# Fitting a helical minibinder to a lipocalin-like protein

How does a helix grip a surface made largely of small, polar side chains and loop backbone? That is the problem posed by this site on a lipocalin-like domain-containing protein from Flavobacteriaceae. Serines and asparagines lie among a few hydrophobic residues, so a binder has to cover the greasy patches while giving any polar group it buries a partner to replace water.

Target sequence: MKIHKLSVILLFAASLLCMQCDDDDDQPSMVCDFTTIIDNELYQNAQSAFYSLVSAQIDEDCLNIKISSSGCSGETWVLELVDSGGVLDSDPPQRNLKFVLTNNEACLAIFEQERSFDLTSLQVEDTNEVILNVEDFPEPITYSY

Starting binder, 74 residues: NDEERKRELHFRIMFFAKQMVHIAEKSGDPEKARKANDLYDEALDALEAFDGSADELEVMVDEFAERFQAIIAQ

Computed backbone of the complex, before any changes:
């Protein structure tokens, strides 16, 4: 008689545990290599190592960039894309960004490296595009979404 | 050719020198930063005044690179 009530409680508890197992399967995966950082303090204060822009293009939601600099391989370089946090009130709206290269390699050779950055955090509500003014780029890049 | 090689050597040392100044400035050591900036200015002056072969330029570039690396390693 008391055994039946325990069995019902065990079955109910097991059902609850199974329902909690599904939360991890719904997480989206990143398509681009890195996120874009929205941080005004970092934008204003970060000191970048010197680099040359070789190429930049947007493919869907990724900004694909190739840079060159001095180094030993370029494989230890850390490249960050930093947004100022400000949205200029124009049509289309505009954002100000810069790249920050961390390069601790101390060899005379020149290397190229490619990176891609997710731009989805830069989308502006009620718009279909934003102009990206990236510091040291020859011209702005339009991100369409 | 000799002129193309000299342009490549000039490009390499200027990139490298900017990188060495950057490392020195990020070190938090003001003396290291001062030495790197002074050497950068010396390298600029030497490159502007340079009137020799690509082989001679390579020697000068290698000597500057060693001097920069010594500053960073101190």
């Amino acid at each position: 008689m008391k055994i039946h009530k325990l069995s019902v409680i065990l079955l109910f508890a097991a059902s609850l545990l199974c329902m909690q197992c599904d939360d991890d399967d719904d997480q989206p995966s990143m398509v681009c290599d890195f996120t874009t950082i929205i941080d005004n303090e970092l934008y204003q204060n970060a000191q970048s190592a010197f680099y040359s822009l070789v190429s930049a293009q947007i493919d869907e939601d990724c900004l694909n960039i190739k840079i060159s600099s001095s180094g030993c391989s370029g494989e230890t370089w850390v490249l960050e894309l930093v947004d100022s946090g400000g949205v200029l009130d124009s049509d289309p709206p505009q954002r100000n960004l810069k790249f920050v290269l961390t390069n601790n390699e101390a060899c005379l050779a020149i290397f190229e490296q490619e990176r891609s950055f997710d731009l989805t955090s830069l989308q502006v509500e009620d718009t279909n595009e934003v102009i990206l003014n990236v510091e040291d780029f020859p011209e702005p890049i339009t991100y369409s979404y | 050719n000799d002129e193309e090689r000299k342009r490549e050597l000039h490009f390499r040392i200027m990139f490298f020198a900017k990188q060495m100044v950057h490392i020195a400035e990020k070190s938090g050591d003001p003396e290291k930063a001062r030495k790197a900036n002074d050497l950068y200015d010396e390298a600029l002056d030497a490159l502007e005044a340079f009137d020799g072969s690509a082989d001679e330029l390579e020697v000068m570039v290698d000597e500057f690179a060693e001097r920069f690396q010594a500053i960073i390693a101190q």

Nothing here is measured in a lab: the structures and the effects of the edits are all computed predictions.

The starting binder meets the target mainly through helix 1, with some help from helix 3. The site consists of strand residues (Ser52, Ser68 to Ser70 and Ile110) and loop stretches spanning Gln47 to Tyr51 and Asn103 to Leu108. Each design makes one edit to the running best, which at first is the starting binder.

## H22V

What happens when the binder's His22, in helix 1, becomes valine?

Result: Predicted binding is much weaker. His22 rests against the target's Ser48 and Ala49 and hydrogen bonds to the Ala49 backbone. With valine, the binder has no reliable placement. Valine is shorter and its side chain cannot hydrogen bond, so it probably leaves this loop unanchored.

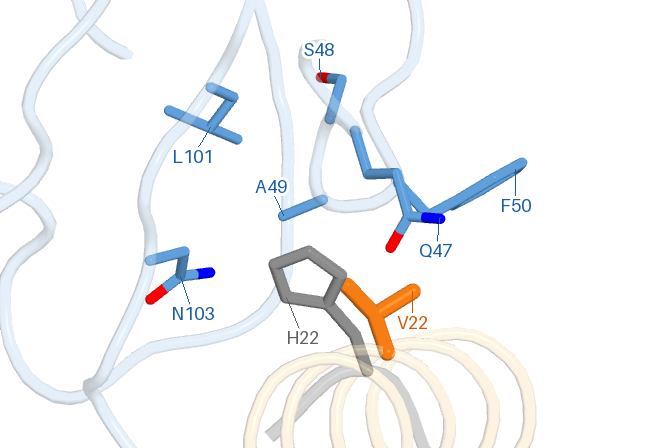
H22V beside target residues Gln47 to Phe50 and Asn103, with the old side chain in gray, the new one in orange and the target's residues in blue. Only one of the repeated predictions is pictured each time, with dashes for its possible hydrogen bonds; only those that persist from model to model count as bonds in the text.

## F16T

How does threonine do in place of Phe16 on the same helix?

Result: The predicted effect is strongly negative. The phenyl ring lies across the target's Ala106, Cys107 and Leu108, a largely nonpolar stretch of loop. The threonine variant cannot be positioned with confidence. A small, partly polar side chain likely covers too little of this patch, and its branching also suits a helix poorly.

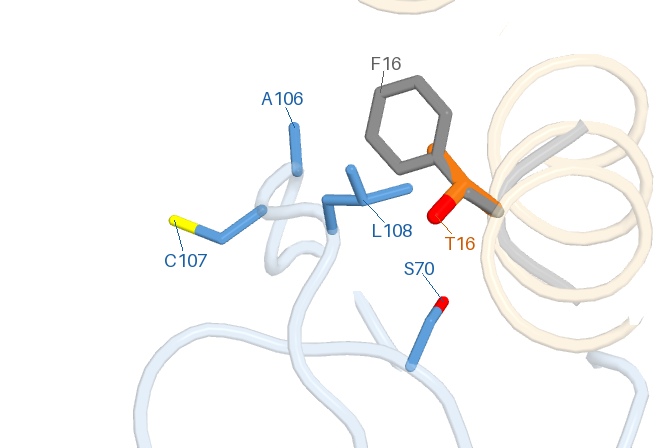
F16T laid onto the earlier design's pose, with target Ser70, Ala106, Cys107 and Leu108.

## F16Y

And if Phe16 becomes tyrosine?

Result: This design is predicted to bind far more weakly. Tyrosine keeps the ring that covers target Ala106 to Leu108 and adds only a hydroxyl, yet the binding pose becomes uncertain. Size alone is evidently not enough. The hydroxyl may lack either room or a partner.

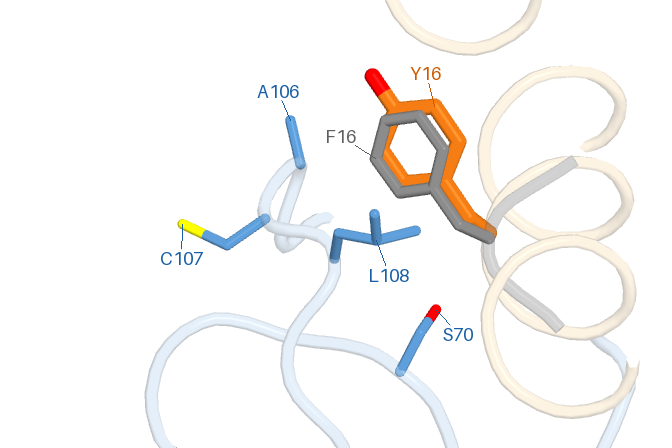
F16Y next to the target's Ser70 and Ala106 to Leu108.

## Q69V

What does valine do at the binder's Gln69, in helix 3?

Result: Predicted binding is far weaker. Gln69 hydrogen bonds to the backbone of target Ala106, holding the same loop that Phe16 covers. Valine has neither the reach nor the amide for this, and no dependable complex emerges. The bond may be an important second hold on the loop.

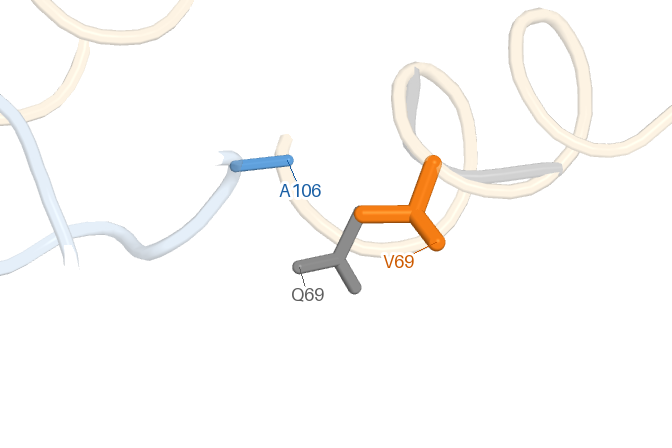
Q69V laid onto the earlier design's pose, near target Ala106.

## K18Q

What follows from swapping Lys18, in helix 1, for glutamine?

Result: The predicted effect is negative. Lys18 leans on the target's Phe50, an aromatic ring that can suit both lysine's hydrocarbon stem and its positive charge. Glutamine is shorter and neutral, and the variant's placement is doubtful, so the cause is hard to pin down.

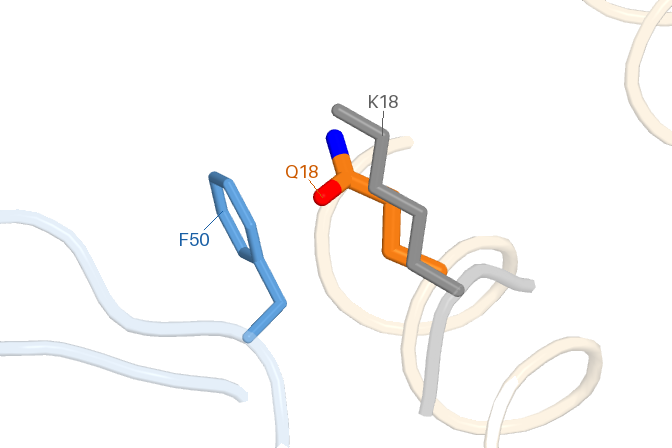
K18Q alongside target Phe50.

## A43L

How does the binder respond to leucine at Ala43, in helix 2?

Result: It is predicted to bind more weakly. Neither residue makes a lasting contact with the target, so the contacts do not explain this. The bulkier side chain might disturb the binder's own packing.

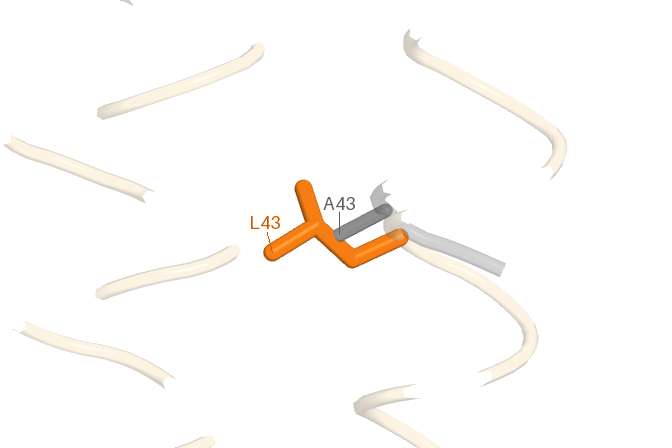
A43L, with no target residue close enough to be drawn.

## Q19N

What if Gln19, in helix 1, is shortened to asparagine?

Result: Predicted binding is much stronger, and this becomes the running best. Gln19 reaches toward one target loop, touching Asn103 and hydrogen bonding to its side chain and to the backbone of Asn103 and Glu105. Asn19, one methylene shorter, takes different partners. It sits against Phe50 and hydrogen bonds to the Phe50 backbone and to Ser69 and Ser70.

The amide chemistry is the same, so the gain seems to come from geometry. Strand residues tend to be less mobile than loops and may offer a firmer anchor.

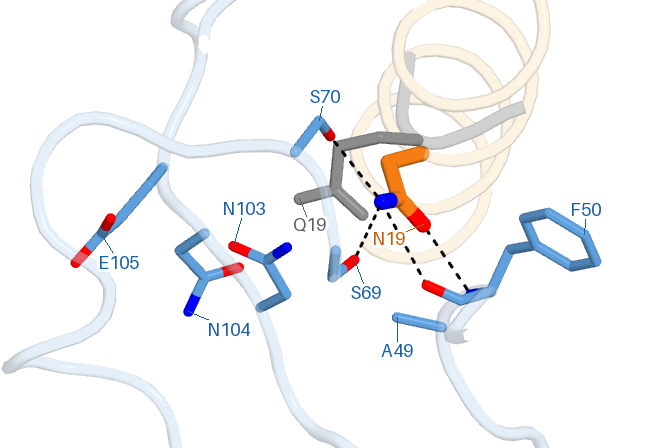
Q19N among target Phe50, Ser69, Ser70 and Asn103 to Glu105.

## F16Q

With Asn19 in place, what does glutamine do at position 16?

Result: The predicted effect is large and negative. In the running best, Phe16 touches target Ser70 as well as Ala106 to Leu108. Glutamine leaves the binder without a trustworthy pose. Threonine, tyrosine and glutamine differ in shape but all bring a polar group, which suggests that this spot prefers a fully nonpolar side chain, a close fit to the phenyl ring, or both.

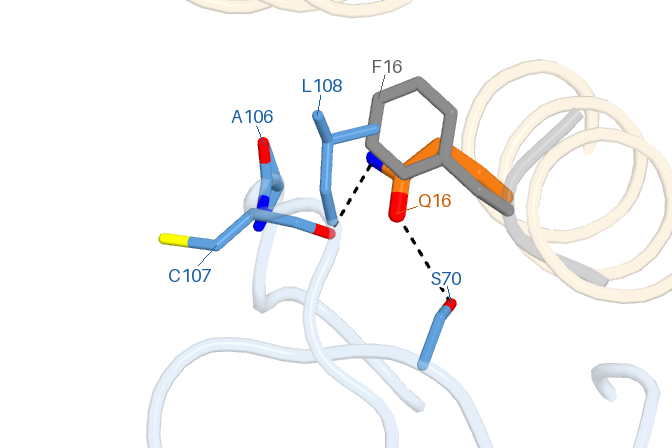
F16Q against target Ser70, Ala106, Cys107 and Leu108.

## R12Q

What comes of changing Arg12, in helix 1, to glutamine?

Result: Predicted binding is about the same, and the running best keeps arginine. Arg12 lies along the target's Leu108 and Ile110. Gln12 still touches Leu108 and gives up Ile110, but adds a hydrogen bond to the Leu108 backbone. The trade may simply be even, and the positive charge appears dispensable.

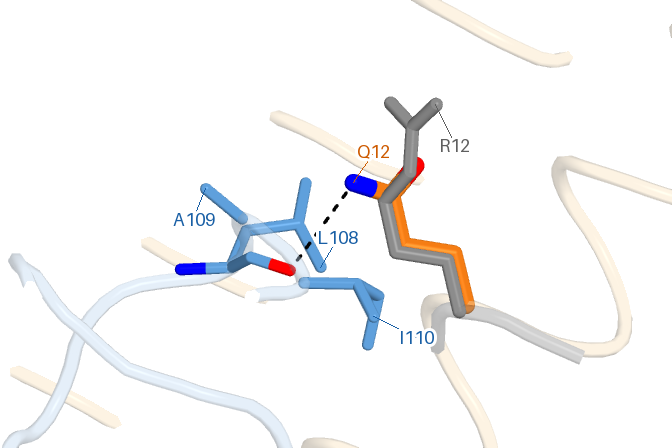
R12Q near target Leu108, Ala109 and Ile110.

## N19Y

How does tyrosine compare with the binder's Asn19?

Result: The design is predicted to bind much more weakly, and how it would sit on the target is unclear. Asparagine's compact amide bonds to Ser69, Ser70 and the Phe50 backbone. A large ring probably cannot fit that space, and its hydroxyl would lie too far out to serve the same partners.

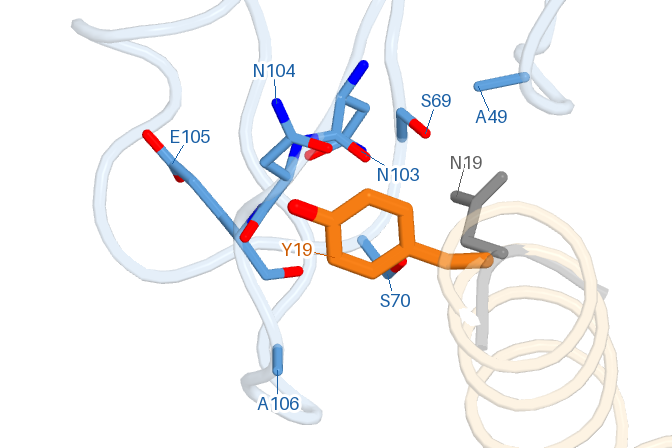
N19Y laid onto the earlier design's pose, with target Ala49, Ser69, Ser70 and Asn103 to Ala106.

## M20G

What is the effect of glycine at Met20, in helix 1?

Result: Predicted binding is far weaker. Met20 covers the target's Ala106, and without it no convincing pose is found. Glycine both removes a nonpolar contact and tends to destabilize helices. This design cannot separate the two explanations.

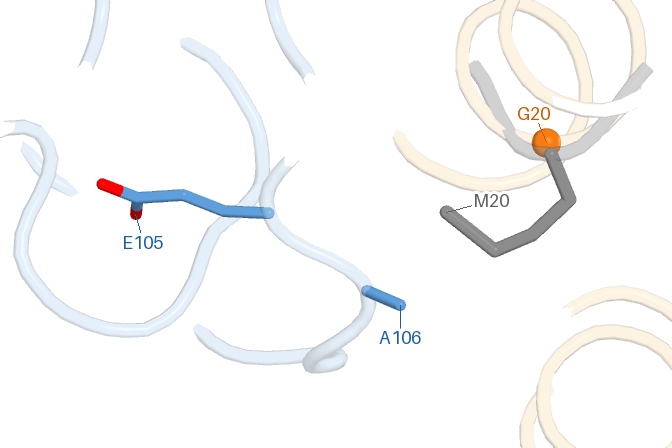
M20G beside target Glu105 and Ala106.

## F15Y

What happens if Phe15, in helix 1, gains a hydroxyl to become tyrosine?

Result: The predicted effect is sharply negative. Phe15 nestles among the target's Phe50, Tyr51, Ser52, Ser68, Ser69 and Ile110. Tyr15 forms a hydrogen bond to Ser52 but loses Tyr51 and Ser68, and the binder's Asn19 no longer packs against Phe50. The longer ring system seems to shift the fit, costing more than the new bond returns.

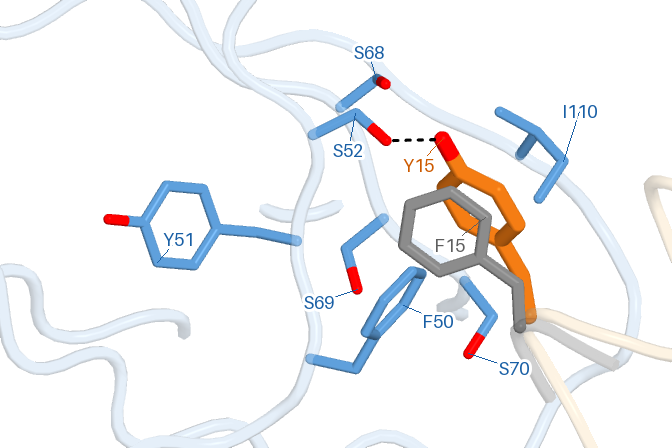
F15Y amid target Phe50 to Ser52, Ser68 to Ser70 and Ile110.

## F15M

And what about methionine at position 15?

Result: This design is predicted to bind more tightly and takes over as the running best. Met15 keeps the ring's contacts with target Phe50, Tyr51, Ser69 and Ile110, while trading Ser52 and Ser68 for Ser70. A flexible, nonpolar chain may follow this uneven surface better than either rigid ring, especially with Asn19 anchored one turn away.

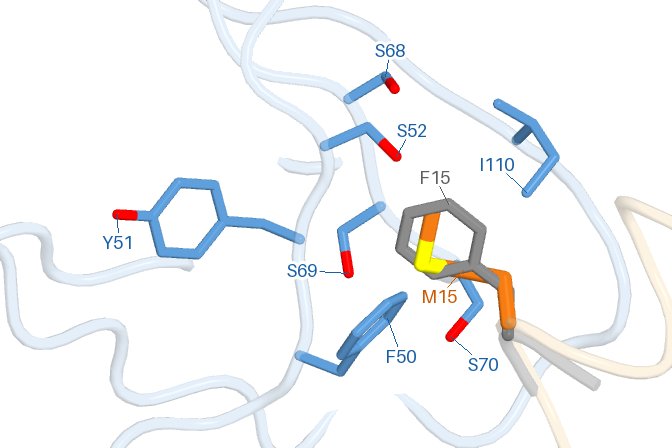
F15M with target Phe50 to Ser52, Ser68 to Ser70 and Ile110.

## S53D

What does aspartate do at Ser53, in a loop of the binder?

Result: The predicted effect is neutral, and the edit is not carried forward. Neither side chain stays in touch with the target, which fits the lack of response to the added charge.

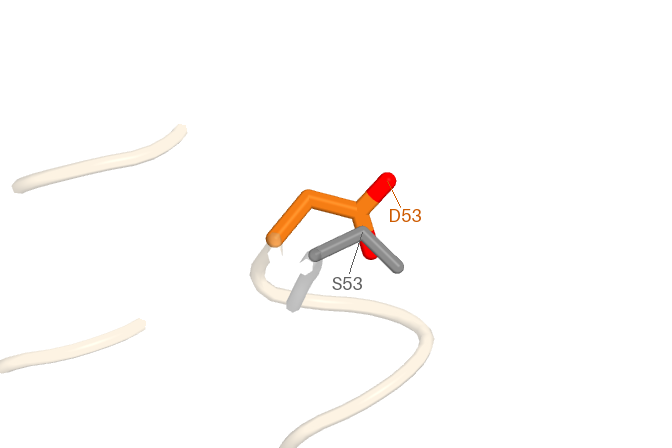
S53D, with no target residue near enough to appear.

## K18Q, alongside Met15 and Asn19

How does glutamine at position 18 fare in the current running best?

Result: Predicted binding is essentially unchanged, so Lys18 stays. Gln18 rests on the target's Phe50 just as lysine does. The same edit has a negative predicted effect in the starting binder, so context matters. Perhaps a better-anchored helix depends less on this lysine, though the comparison cannot credit Met15 or Asn19 individually.

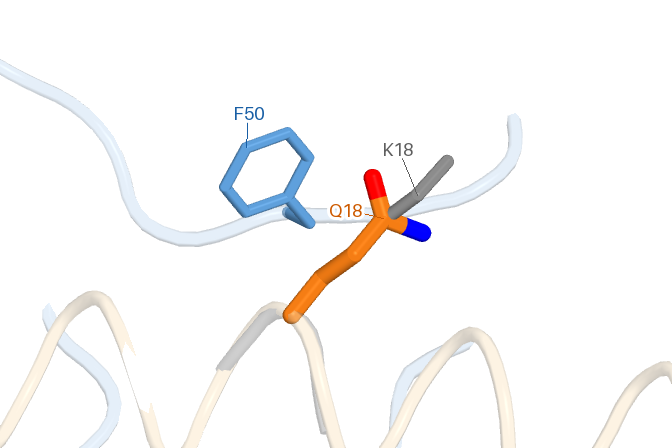
K18Q next to target Phe50.

## I23M

What if Ile23, in helix 1, becomes methionine?

Result: The predicted effect is positive, giving a new running best. Ile23 touches only the target's Asn104, whereas Met23 keeps that contact and extends to Ala106. The longer, unbranched chain likely covers more of the loop, joining the binder's Phe16 and Met20 around Ala106.

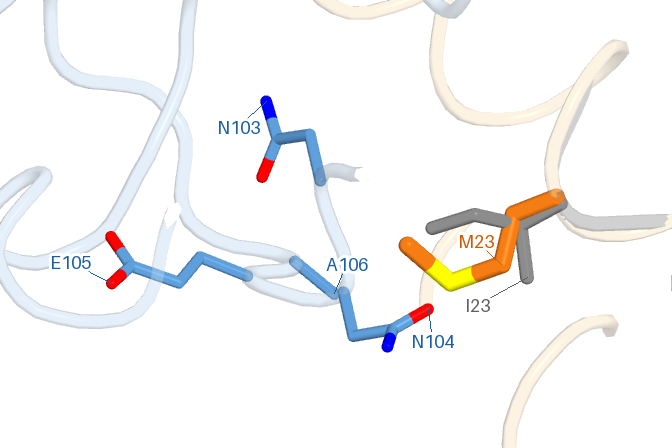
I23M beside the target loop from Asn103 to Ala106.

## N19Q

With both new methionines present, what happens when Asn19 returns to glutamine?

Result: Predicted binding is weaker. Gln19 leaves target Phe50, Ser69 and Ser70 and resumes its bonds to Asn103 and the Glu105 backbone. Its neighbors change too. Met15, which in the running best touches both Ser52 and Ser70, loses them, and His22 loses its bond to the Ala49 backbone. This suggests that the shorter amide helps seat the whole helix.

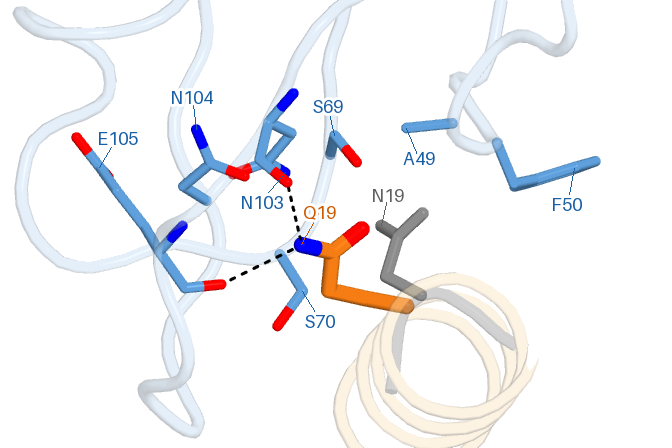
N19Q among target Ala49, Phe50, Ser69, Ser70 and Asn103 to Glu105.

## M23A

How does alanine do in place of the binder's Met23?

Result: The predicted effect is strongly negative. Methionine spans the target's Asn104 and Ala106, while alanine holds no steady contact at all. Alanine is comfortable in helices, so lost reach is the likelier cause. Across alanine, isoleucine and methionine, predicted binding rises with side-chain length.

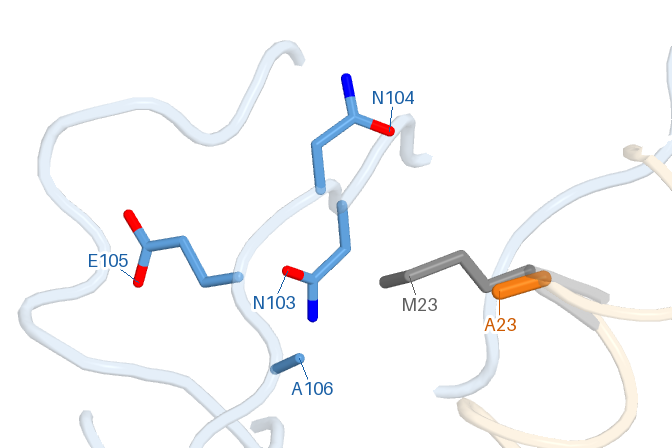
M23A near target Asn103 to Ala106.

## N19K

What does lysine do at position 19?

Result: The design is predicted to bind far more weakly. Lys19 hydrogen bonds to the target's Ser70 and to the backbone of Ser70 and Glu105, and it touches Asn103, but asparagine's links to Phe50 and Ser69 are gone. The binder's Phe11 moves from Ile110 to Phe50, and Met15 loses Tyr51 and Ser52. The long, charged side chain appears to find partners only by displacing the helix.

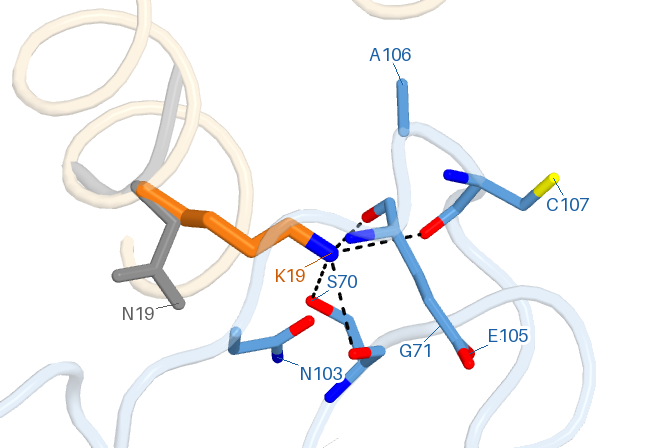
N19K with the old binder laid onto the new pose, showing target Ser70, Gly71, Asn103 and Glu105 to Cys107.

## The best design

The best design overall carries Q19N, F15M and I23M. It is predicted to bind much more tightly than the starting binder, and its interface is modelled with confidence.

Final sequence: NDEERKRELHFRIMMFAKNMVHMAEKSGDPEKARKANDLYDEALDALEAFDGSADELEVMVDEFAERFQAIIAQ

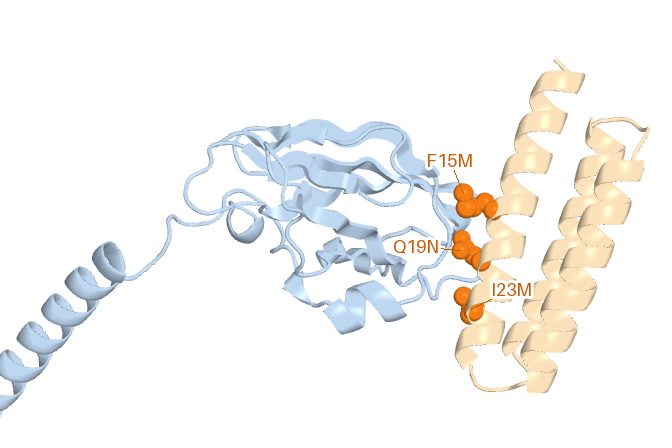
The whole final complex, with the target in pale blue, the binder in pale orange and the side chains that differ from the start as orange spheres.

## What this target wants from a binder

The predictions favor a helix with a short amide at its center. The binder's Asn19 bonds to target Ser69, Ser70 and the Phe50 backbone, and the longer glutamine, lysine and tyrosine all fare worse. Two other polar holds on target backbone look worth keeping: His22 to Ala49, and Gln69 to Ala106. Valine serves poorly at either.

Around these anchors, the predictions favor nonpolar side chains matched to the surface. Position 15 does best with flexible methionine between target Phe50 and Ile110, and position 16 with phenylalanine over Ala106 to Leu108. Methionines at 20 and 23 supply the reach to cover Ala106. The binder's Phe11 adds contact with Ile110, and Val61 and Ala65 with Leu108, though their contributions are untested.

Positions 12 and 53 look more forgiving, as does 18 once Met15 and Asn19 are present. The predictions argue against tyrosine at 15, polar replacements at 16, very small residues at 20 or 23, and leucine at 43. They also caution against prizing a new hydrogen bond that comes at the expense of the surrounding fit.